Designing a nanobody against a DUF6265 protein

The target is the DUF6265 domain-containing protein of Stigmatella aurantiaca: MSQFGWLAGSWHAEDGTTYLEETWSPPEGDSMIGMFRAVKDGTAGFYELMAIEREGDGIVLRMLHFGPQFTPHEGDGRPMKYALVETAGAQQATFETSSEDRVRRIVYRLQQDRTLHIDLLNQEGTPVEQFTLVR

Starting nanobody, numbered sequentially like the target: QVQLVETGGGLVQAGGSLRLSCATSGFDFSFSPAGWYRQAPGKERELVASITLLDRTNYADSVKGRFTISRDNAKNTISLEMNSLKPDDTAVYYCNIGYPYTNGGDNWGQGTQVTVSS

Here is the predicted structure of the unmutated complex.
Amino acid sequence: MSQFGWLAGSWHAEDGTTYLEETWSPPEGDSMIGMFRAVKDGTAGFYELMAIEREGDGIVLRMLHFGPQFTPHEGDGRPMKYALVETAGAQQATFETSSEDRVRRIVYRLQQDRTLHIDLLNQEGTPVEQFTLVR
Amino acid sequence: QVQLVETGGGLVQAGGSLRLSCATSGFDFSFSPAGWYRQAPGKERELVASITLLDRTNYADSVKGRFTISRDNAKNTISLEMNSLKPDDTAVYYCNIGYPYTNGGDNWGQGTQVTVSS
């Protein structure tokens, strides 16, 4: 888990009246916990709770999504699950699912300018969402 | 479970315009990536336009400059403005969320038929 120490901390972006925040705990033992939220015009309406966990010989990213008042969005209550498939040094991690979700891959990259890039990719490898966050 | 309702389709002459609307119960479009898709008979469903959480837009090459996706937070809707319509735009049009609300794959509504006559 120490290989993810570069991801720990608070990351944010502002774009007009939209504020984005992602926070990760330091890696400890077999896990890291994180969250993401979006705030538009001063109102939060989207929360994401995440964990990176060791599972057998692999590492997985799990997440749940919520609206206001933590109203859950996963109808069956089961987290989305992405397996770690690639790392590049201590500055990139790629997670992938075999499910038919629209987001097939999530790529975390810490750039030389110390910005955190998060790409959400579809089955064809085309971004359906991209974030650039700073400390 | 997310339910999506498309409206605004119809029969229009080539060169004409239509505006599609997508409404939902169960989540807030202000905070969701979304897209418009279309499916003509005997063809695969294709992405037509998308809008990200940060309101960035993307379009299929066949509709660039003619179609505009937009978000109305007050009405909790996503719209597709279609101008300069061509017969090749004839299809059933669907909206859907981009992520992360679909852990159940096949959450498509009935769609709305667009028919462009010559």

Nothing here is measured; all structures and binding effects are computational predictions.

Problem: A mutant changes nanobody Gly26 to Ile, Ser30 to Asp, Arg56 to Thr and Tyr101 to Asn. Gly26 makes no lasting contact; the others touch target Lys40, Gln130 and Phe46, respectively. How does predicted binding compare?

Solution: It is weaker, with no reliable placement. Losing the ring against target Phe46 may contribute. The starting design remains the parent sequence, the best so far.

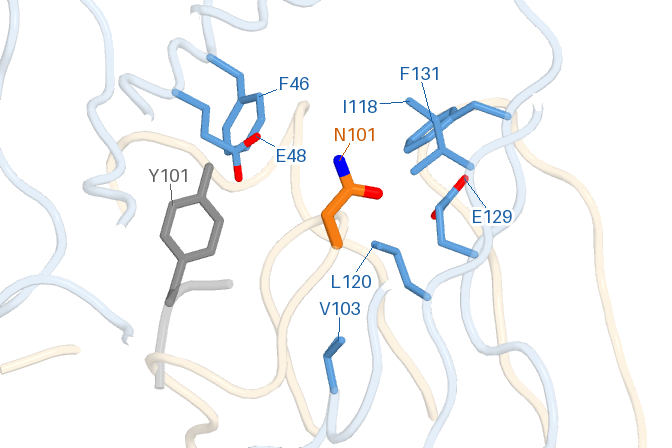
Tyr101 to Asn overlaid on the parent pose near target Phe46, with old side chains gray, new ones orange and target residues blue. In every panel, a dashed line is a polar contact in that particular model; the text goes by what most predictions agree on, which may be fewer bonds.

Problem: Phe31 to Ile alters a CDR1 residue lying against target Ala38 to Lys40 and Ala44 to Phe46. Gly98 to Thr alters one grazing target Arg102. Gain, loss or wash?

Solution: A predicted loss, with an uncertain pose. Isoleucine may cover that patch less well than a flat ring.

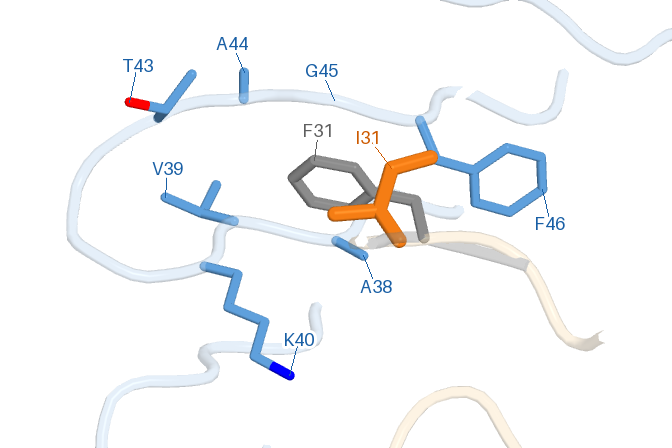
Phe31 to Ile beside target Ala38, Lys40 and Phe46.

Problem: Should Phe31 to Gly, Leu53 to Ser, Leu54 to His and Gly98 to Glu be avoided together? Phe31 covers the target's Phe46 patch, both CDR2 leucines meet its Leu20, and Gly98 skims its Arg102.

Solution: Yes, predicted binding drops sharply and no dependable pose emerges. Removing three hydrophobic side chains probably costs too much buried surface.

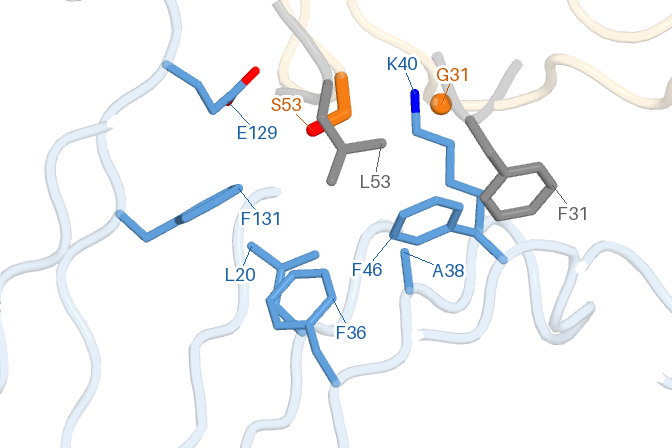
Phe31 to Gly and Leu53 to Ser overlaid on the parent pose near target Leu20 and Phe46.

Problem: In CDR3, Tyr99 touches target Val103, Leu120 and Glu129, and Tyr101 touches target Phe46. Does Tyr99 to Thr with Tyr101 to Leu improve binding?

Solution: No, it worsens the prediction. Leu101 reaches a largely hydrophobic target pocket around Met63 and Met80, but Thr99 only brushes target Arg102, perhaps surrendering more than is gained.

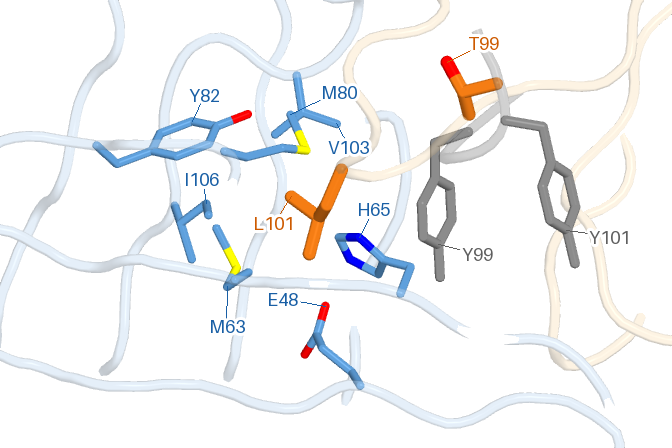
Tyr99 to Thr and Tyr101 to Leu near target Met63 and Met80, with the parent overlaid.

Problem: Ser30 hydrogen-bonds through backbone to target Lys40, and Asn103 grazes target Glu74, Gly75 and Asp101. Is the effect of Ser30 to Asp with Asn103 to Tyr positive, negative or null?

Solution: Positive in the model, making this the parent sequence. Asp30 keeps the bond, Tyr103 rests on target Asp101 and Arg102, and Arg56 gains a salt bridge to target Glu129. The added contact plausibly helps.

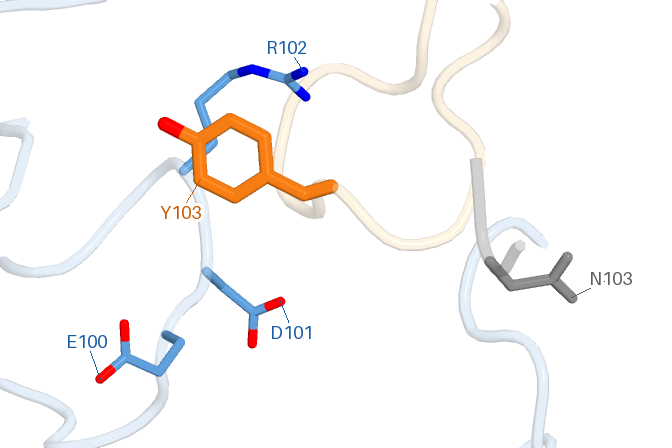
Asn103 to Tyr beside target Asp101 and Arg102, with the previous parent overlaid.

Problem: A mutant combines Asp55 to Glu, Tyr101 to Ile, Thr102 to Ile and Tyr103 to Phe. Asp55 pairs with target Lys40. Tyr101 now occupies the Met63 pocket, hydrogen-bonding to target Glu48, while Thr102 and Tyr103 contact target Asp101 and Arg102. How does it bind?

Solution: Much more weakly, the model predicts, and its placement is unresolved. Removing three CDR3 hydroxyls and a ring may undo both polar bonds and fit.

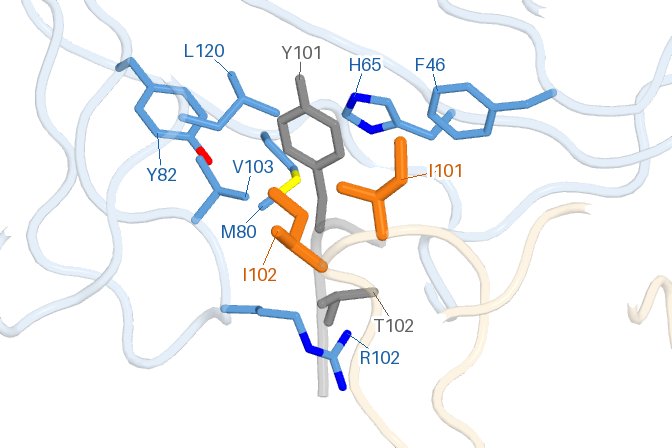
Tyr101 to Ile and Thr102 to Ile overlaid on the parent pose near target Met80 and Arg102.

Problem: Arg56 bonds to target Glu129 and Gln130, and Pro100 leans on target Phe46. Is Arg56 to Val with Pro100 to Leu a gain, loss or wash?

Solution: A large predicted loss. Leu100 adds contact with target Leu120 and Glu129, but Val56 hardly reaches the target and Leu54 loses its hold on target Glu129. A loosened CDR2 may be responsible.

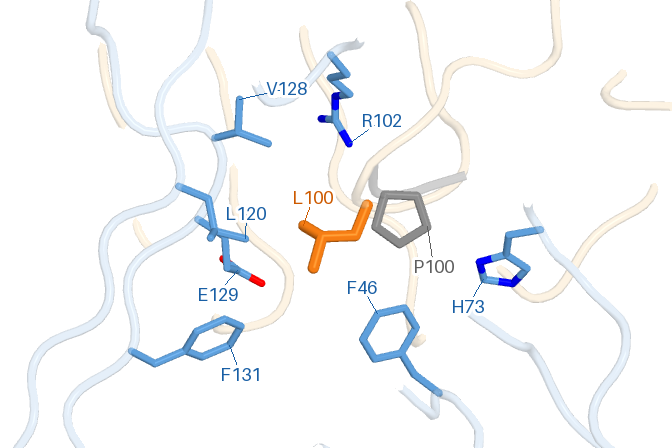
Pro100 to Leu near target Phe46, Leu120 and Glu129.

Problem: Should Arg56 to Lys with Tyr101 to Trp be avoided? The originals hold target Glu129 and the Met63 pocket, respectively.

Solution: Yes, modelled binding falls steeply. The pose shifts and neither new residue keeps a stable contact. Tryptophan may be too bulky for the pocket.

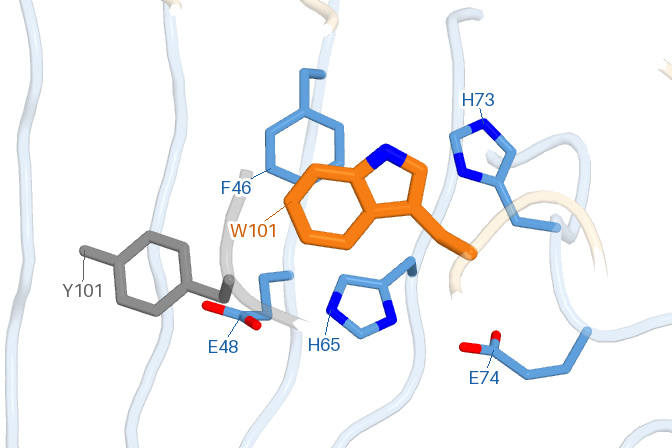
Tyr101 to Trp near target Phe46, Glu48 and His65, with the parent overlaid.

Problem: Tyr101 hydrogen-bonds to target Glu48, and Thr102 to target Asp101 and Arg102. Does Tyr101 to Phe with Thr102 to Asn improve binding?

Solution: No, predicted binding declines. Phe101 still fills the pocket but lacks the hydroxyl for Glu48, and Asn102 merely touches target Asp101. The missing hydrogen bonds are a likely cause.

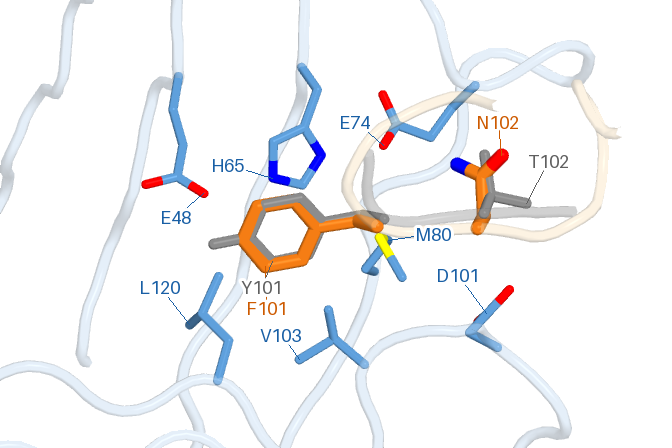
Tyr101 to Phe and Thr102 to Asn near target Glu48 and Asp101.

Problem: Consider Asp28 to Pro, Thr52 to Ser, Pro100 to Leu and Tyr103 to Asn. The originals contact target Pro68, Glu129, Phe46 and the Asp101–Arg102 pair, respectively. Positive, negative or null?

Solution: Roughly null in the model, so the parent sequence stays. Pro28 makes little contact, Ser52 preserves a hydrogen bond, Leu100 meets target Leu120, and Asn103 bonds to target Glu100's backbone. These changes may offset one another.

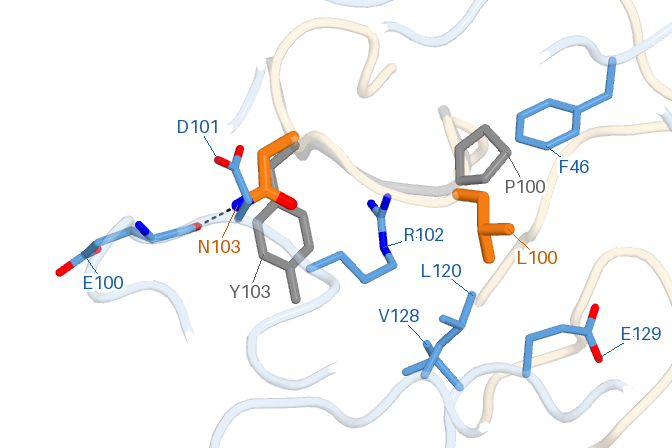
Pro100 to Leu and Tyr103 to Asn near target Leu120 and Glu100.

Problem: Pro33 sits against target Arg102, and Thr52 hydrogen-bonds to target Glu129. How does a mutant with Pro33 to Ile and Thr52 to Ser bind?

Solution: More tightly, by prediction, and it becomes the parent sequence. Both contacts persist, and Arg56 gains contact with target Pro127, while the Asp55 and Arg56 salt bridges disappear. The contacts do not clearly explain the gain.

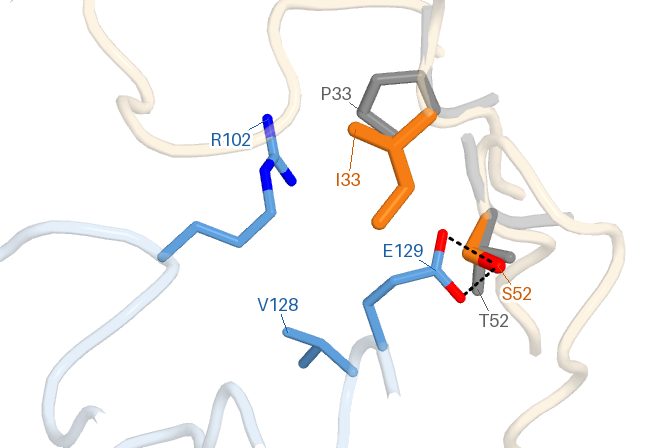
Pro33 to Ile and Thr52 to Ser beside target Arg102 and Glu129.

Problem: Leu53 touches target Lys40 and Phe46, and Pro100 touches target Phe46 and Arg102. Is Leu53 to Met with Pro100 to Leu a gain, loss or wash?

Solution: A predicted gain, and both replacements enter the parent sequence. Met53 reaches target Phe131, and Leu100 lies against target Leu120 and Glu129. Longer hydrophobic side chains may cover these strands better, although Leu100's mixed results suggest that context matters.

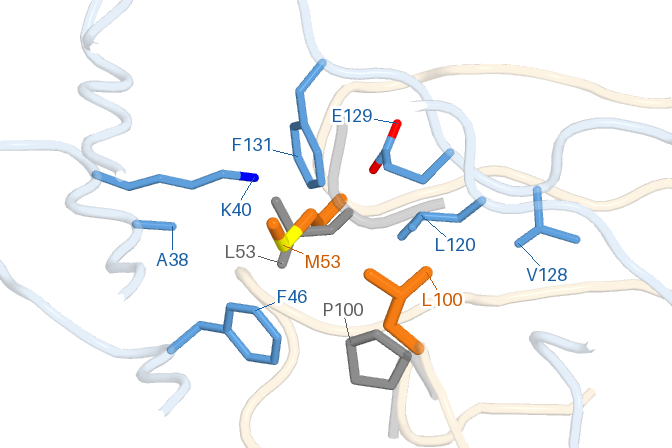
Leu53 to Met and Pro100 to Leu near target Phe131 and Leu120.

Problem: Should Ser52 to Thr, Leu100 to Ile, Tyr101 to Phe and Tyr103 to Asp be avoided together? The originals' target partners include Glu129, Leu120, Glu48 and Asp101, respectively.

Solution: Yes, expected binding drops. Thr52 keeps its bond, but Ile100 leaves target Leu120, Phe101 loses its pocket hydrogen bonds, and Asp103 disengages, possibly repelled by the acidic target loop.

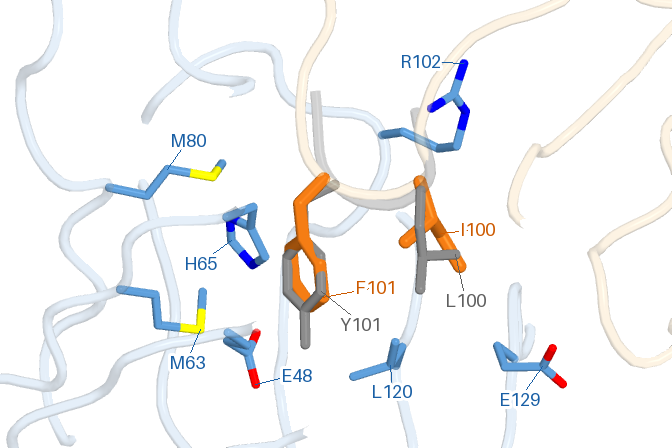
Leu100 to Ile and Tyr101 to Phe near target Leu120 and Glu48.

Problem: Leu54 lies against target Leu20, Glu129 and Phe131, and Tyr101 fills the Met63 pocket. Does Leu54 to Lys with Tyr101 to Asp improve binding?

Solution: No, the prediction is far worse, and the pose moves. Lys54 leaves target Leu20. Asp101 of the nanobody bonds to target His65 but abandons most pocket contacts and sits near target Glu48, where like charges probably repel.

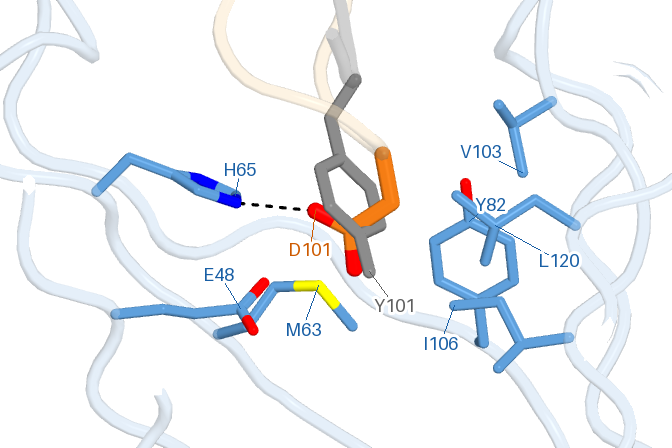
Tyr101 to Asp near target Glu48 and His65.

Problem: Asp28 touches target Pro68, Arg56 contacts target Pro127, Glu129 and Gln130, and Ala34 and Gly104 have no regular partners. Is Asp28 to Pro, Ala34 to Val, Arg56 to Val and Gly104 to Glu positive, negative or null overall?

Solution: Positive by prediction, and all four join the parent sequence. Pro28 and Val34 make no lasting contact, Val56 lies along target Pro127 to Gln130, and Glu104 hydrogen-bonds to target Gly75's backbone. Valine may fit better than before because Arg56's salt bridge is already gone, but no replacement is isolated.

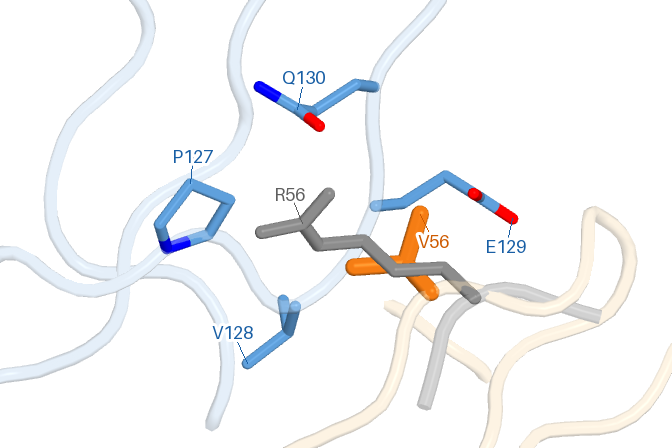
Arg56 to Val along target Pro127 to Gln130.

Problem: Phe31 covers target Ala38, Lys40, Gly45 and Phe46, and Ser52 hydrogen-bonds to target Glu129. How does a mutant with Phe31 to Leu and Ser52 to Gly bind?

Solution: Far more weakly, according to the model. Leu31 misses target Ala38 and Phe46, and Gly52 has no hydroxyl to offer. Both losses probably matter.

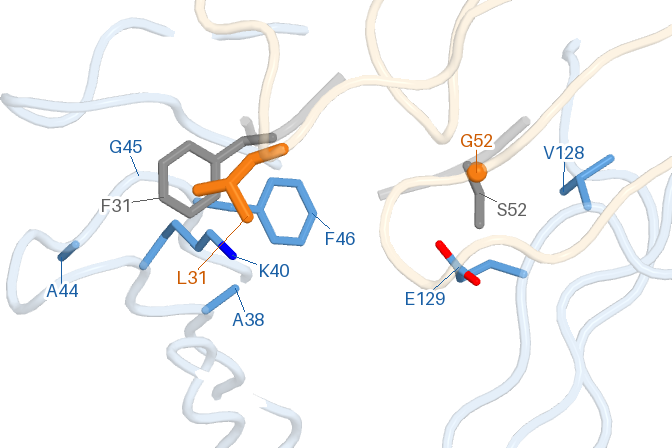
Phe31 to Leu and Ser52 to Gly near target Phe46 and Glu129.

Problem: Leu100 touches target Leu120 and Glu129, and Tyr103 touches target Asp101 and Arg102. Is Leu100 to Phe with Tyr103 to Thr a gain, loss or wash?

Solution: A predicted wash, leaving the parent sequence unchanged. Phe100 adds target Phe46 and Phe131, while Thr103 retains only target Arg102 and Tyr101 loses its bond to target Glu48. The effects may cancel.

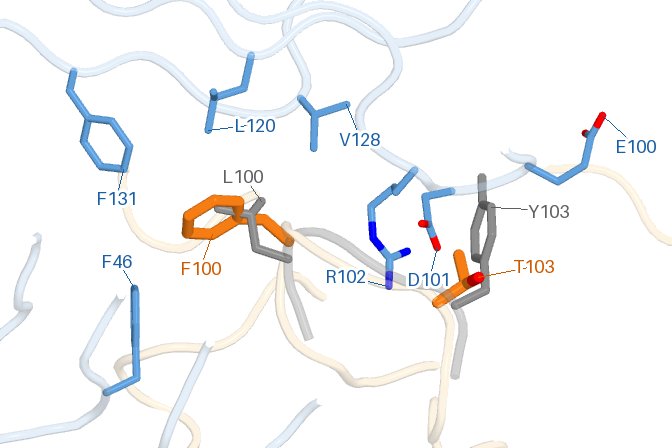
Leu100 to Phe and Tyr103 to Thr near target Phe131 and Arg102.

The best design carries Pro28, Asp30, Ile33, Val34, Ser52, Met53, Val56, Leu100, Tyr103 and Glu104. It is predicted to bind far better than the start, with a confidently modelled interface: QVQLVETGGGLVQAGGSLRLSCATSGFPFDFSIVGWYRQAPGKERELVASISMLDVTNYADSVKGRFTISRDNAKNTISLEMNSLKPDDTAVYYCNIGYLYTYEGDNWGQGTQVTVSS

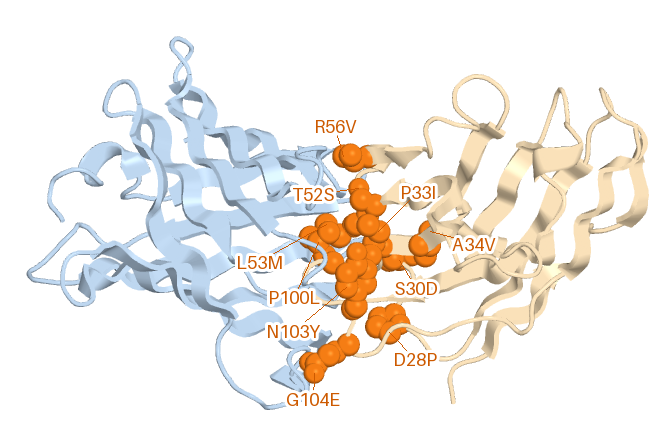
The final complex, with the target pale blue, the nanobody pale orange and changed side chains as orange spheres.

The predictions favor two aromatic anchors on the nanobody: Phe31 against target Ala38 and Phe46, and Tyr101 in the Met63 pocket with its hydroxyl toward target Glu48. Every mutant altering either fares worse, though always alongside other replacements. They also favor a small hydroxyl side chain at nanobody position 52 for target Glu129, and hydrophobic residues at 53, 54 and 100 for the target's Ala38, Leu20, Phe131 and Leu120. CDR3 backbone bonds to target Arg102 and Val103 complete the interface, while nanobody positions 56 and 103 depend more on context. Avoid shrinking the anchors, putting tryptophan or an acid in the pocket, and making the CDR2 hydrophobic patch polar.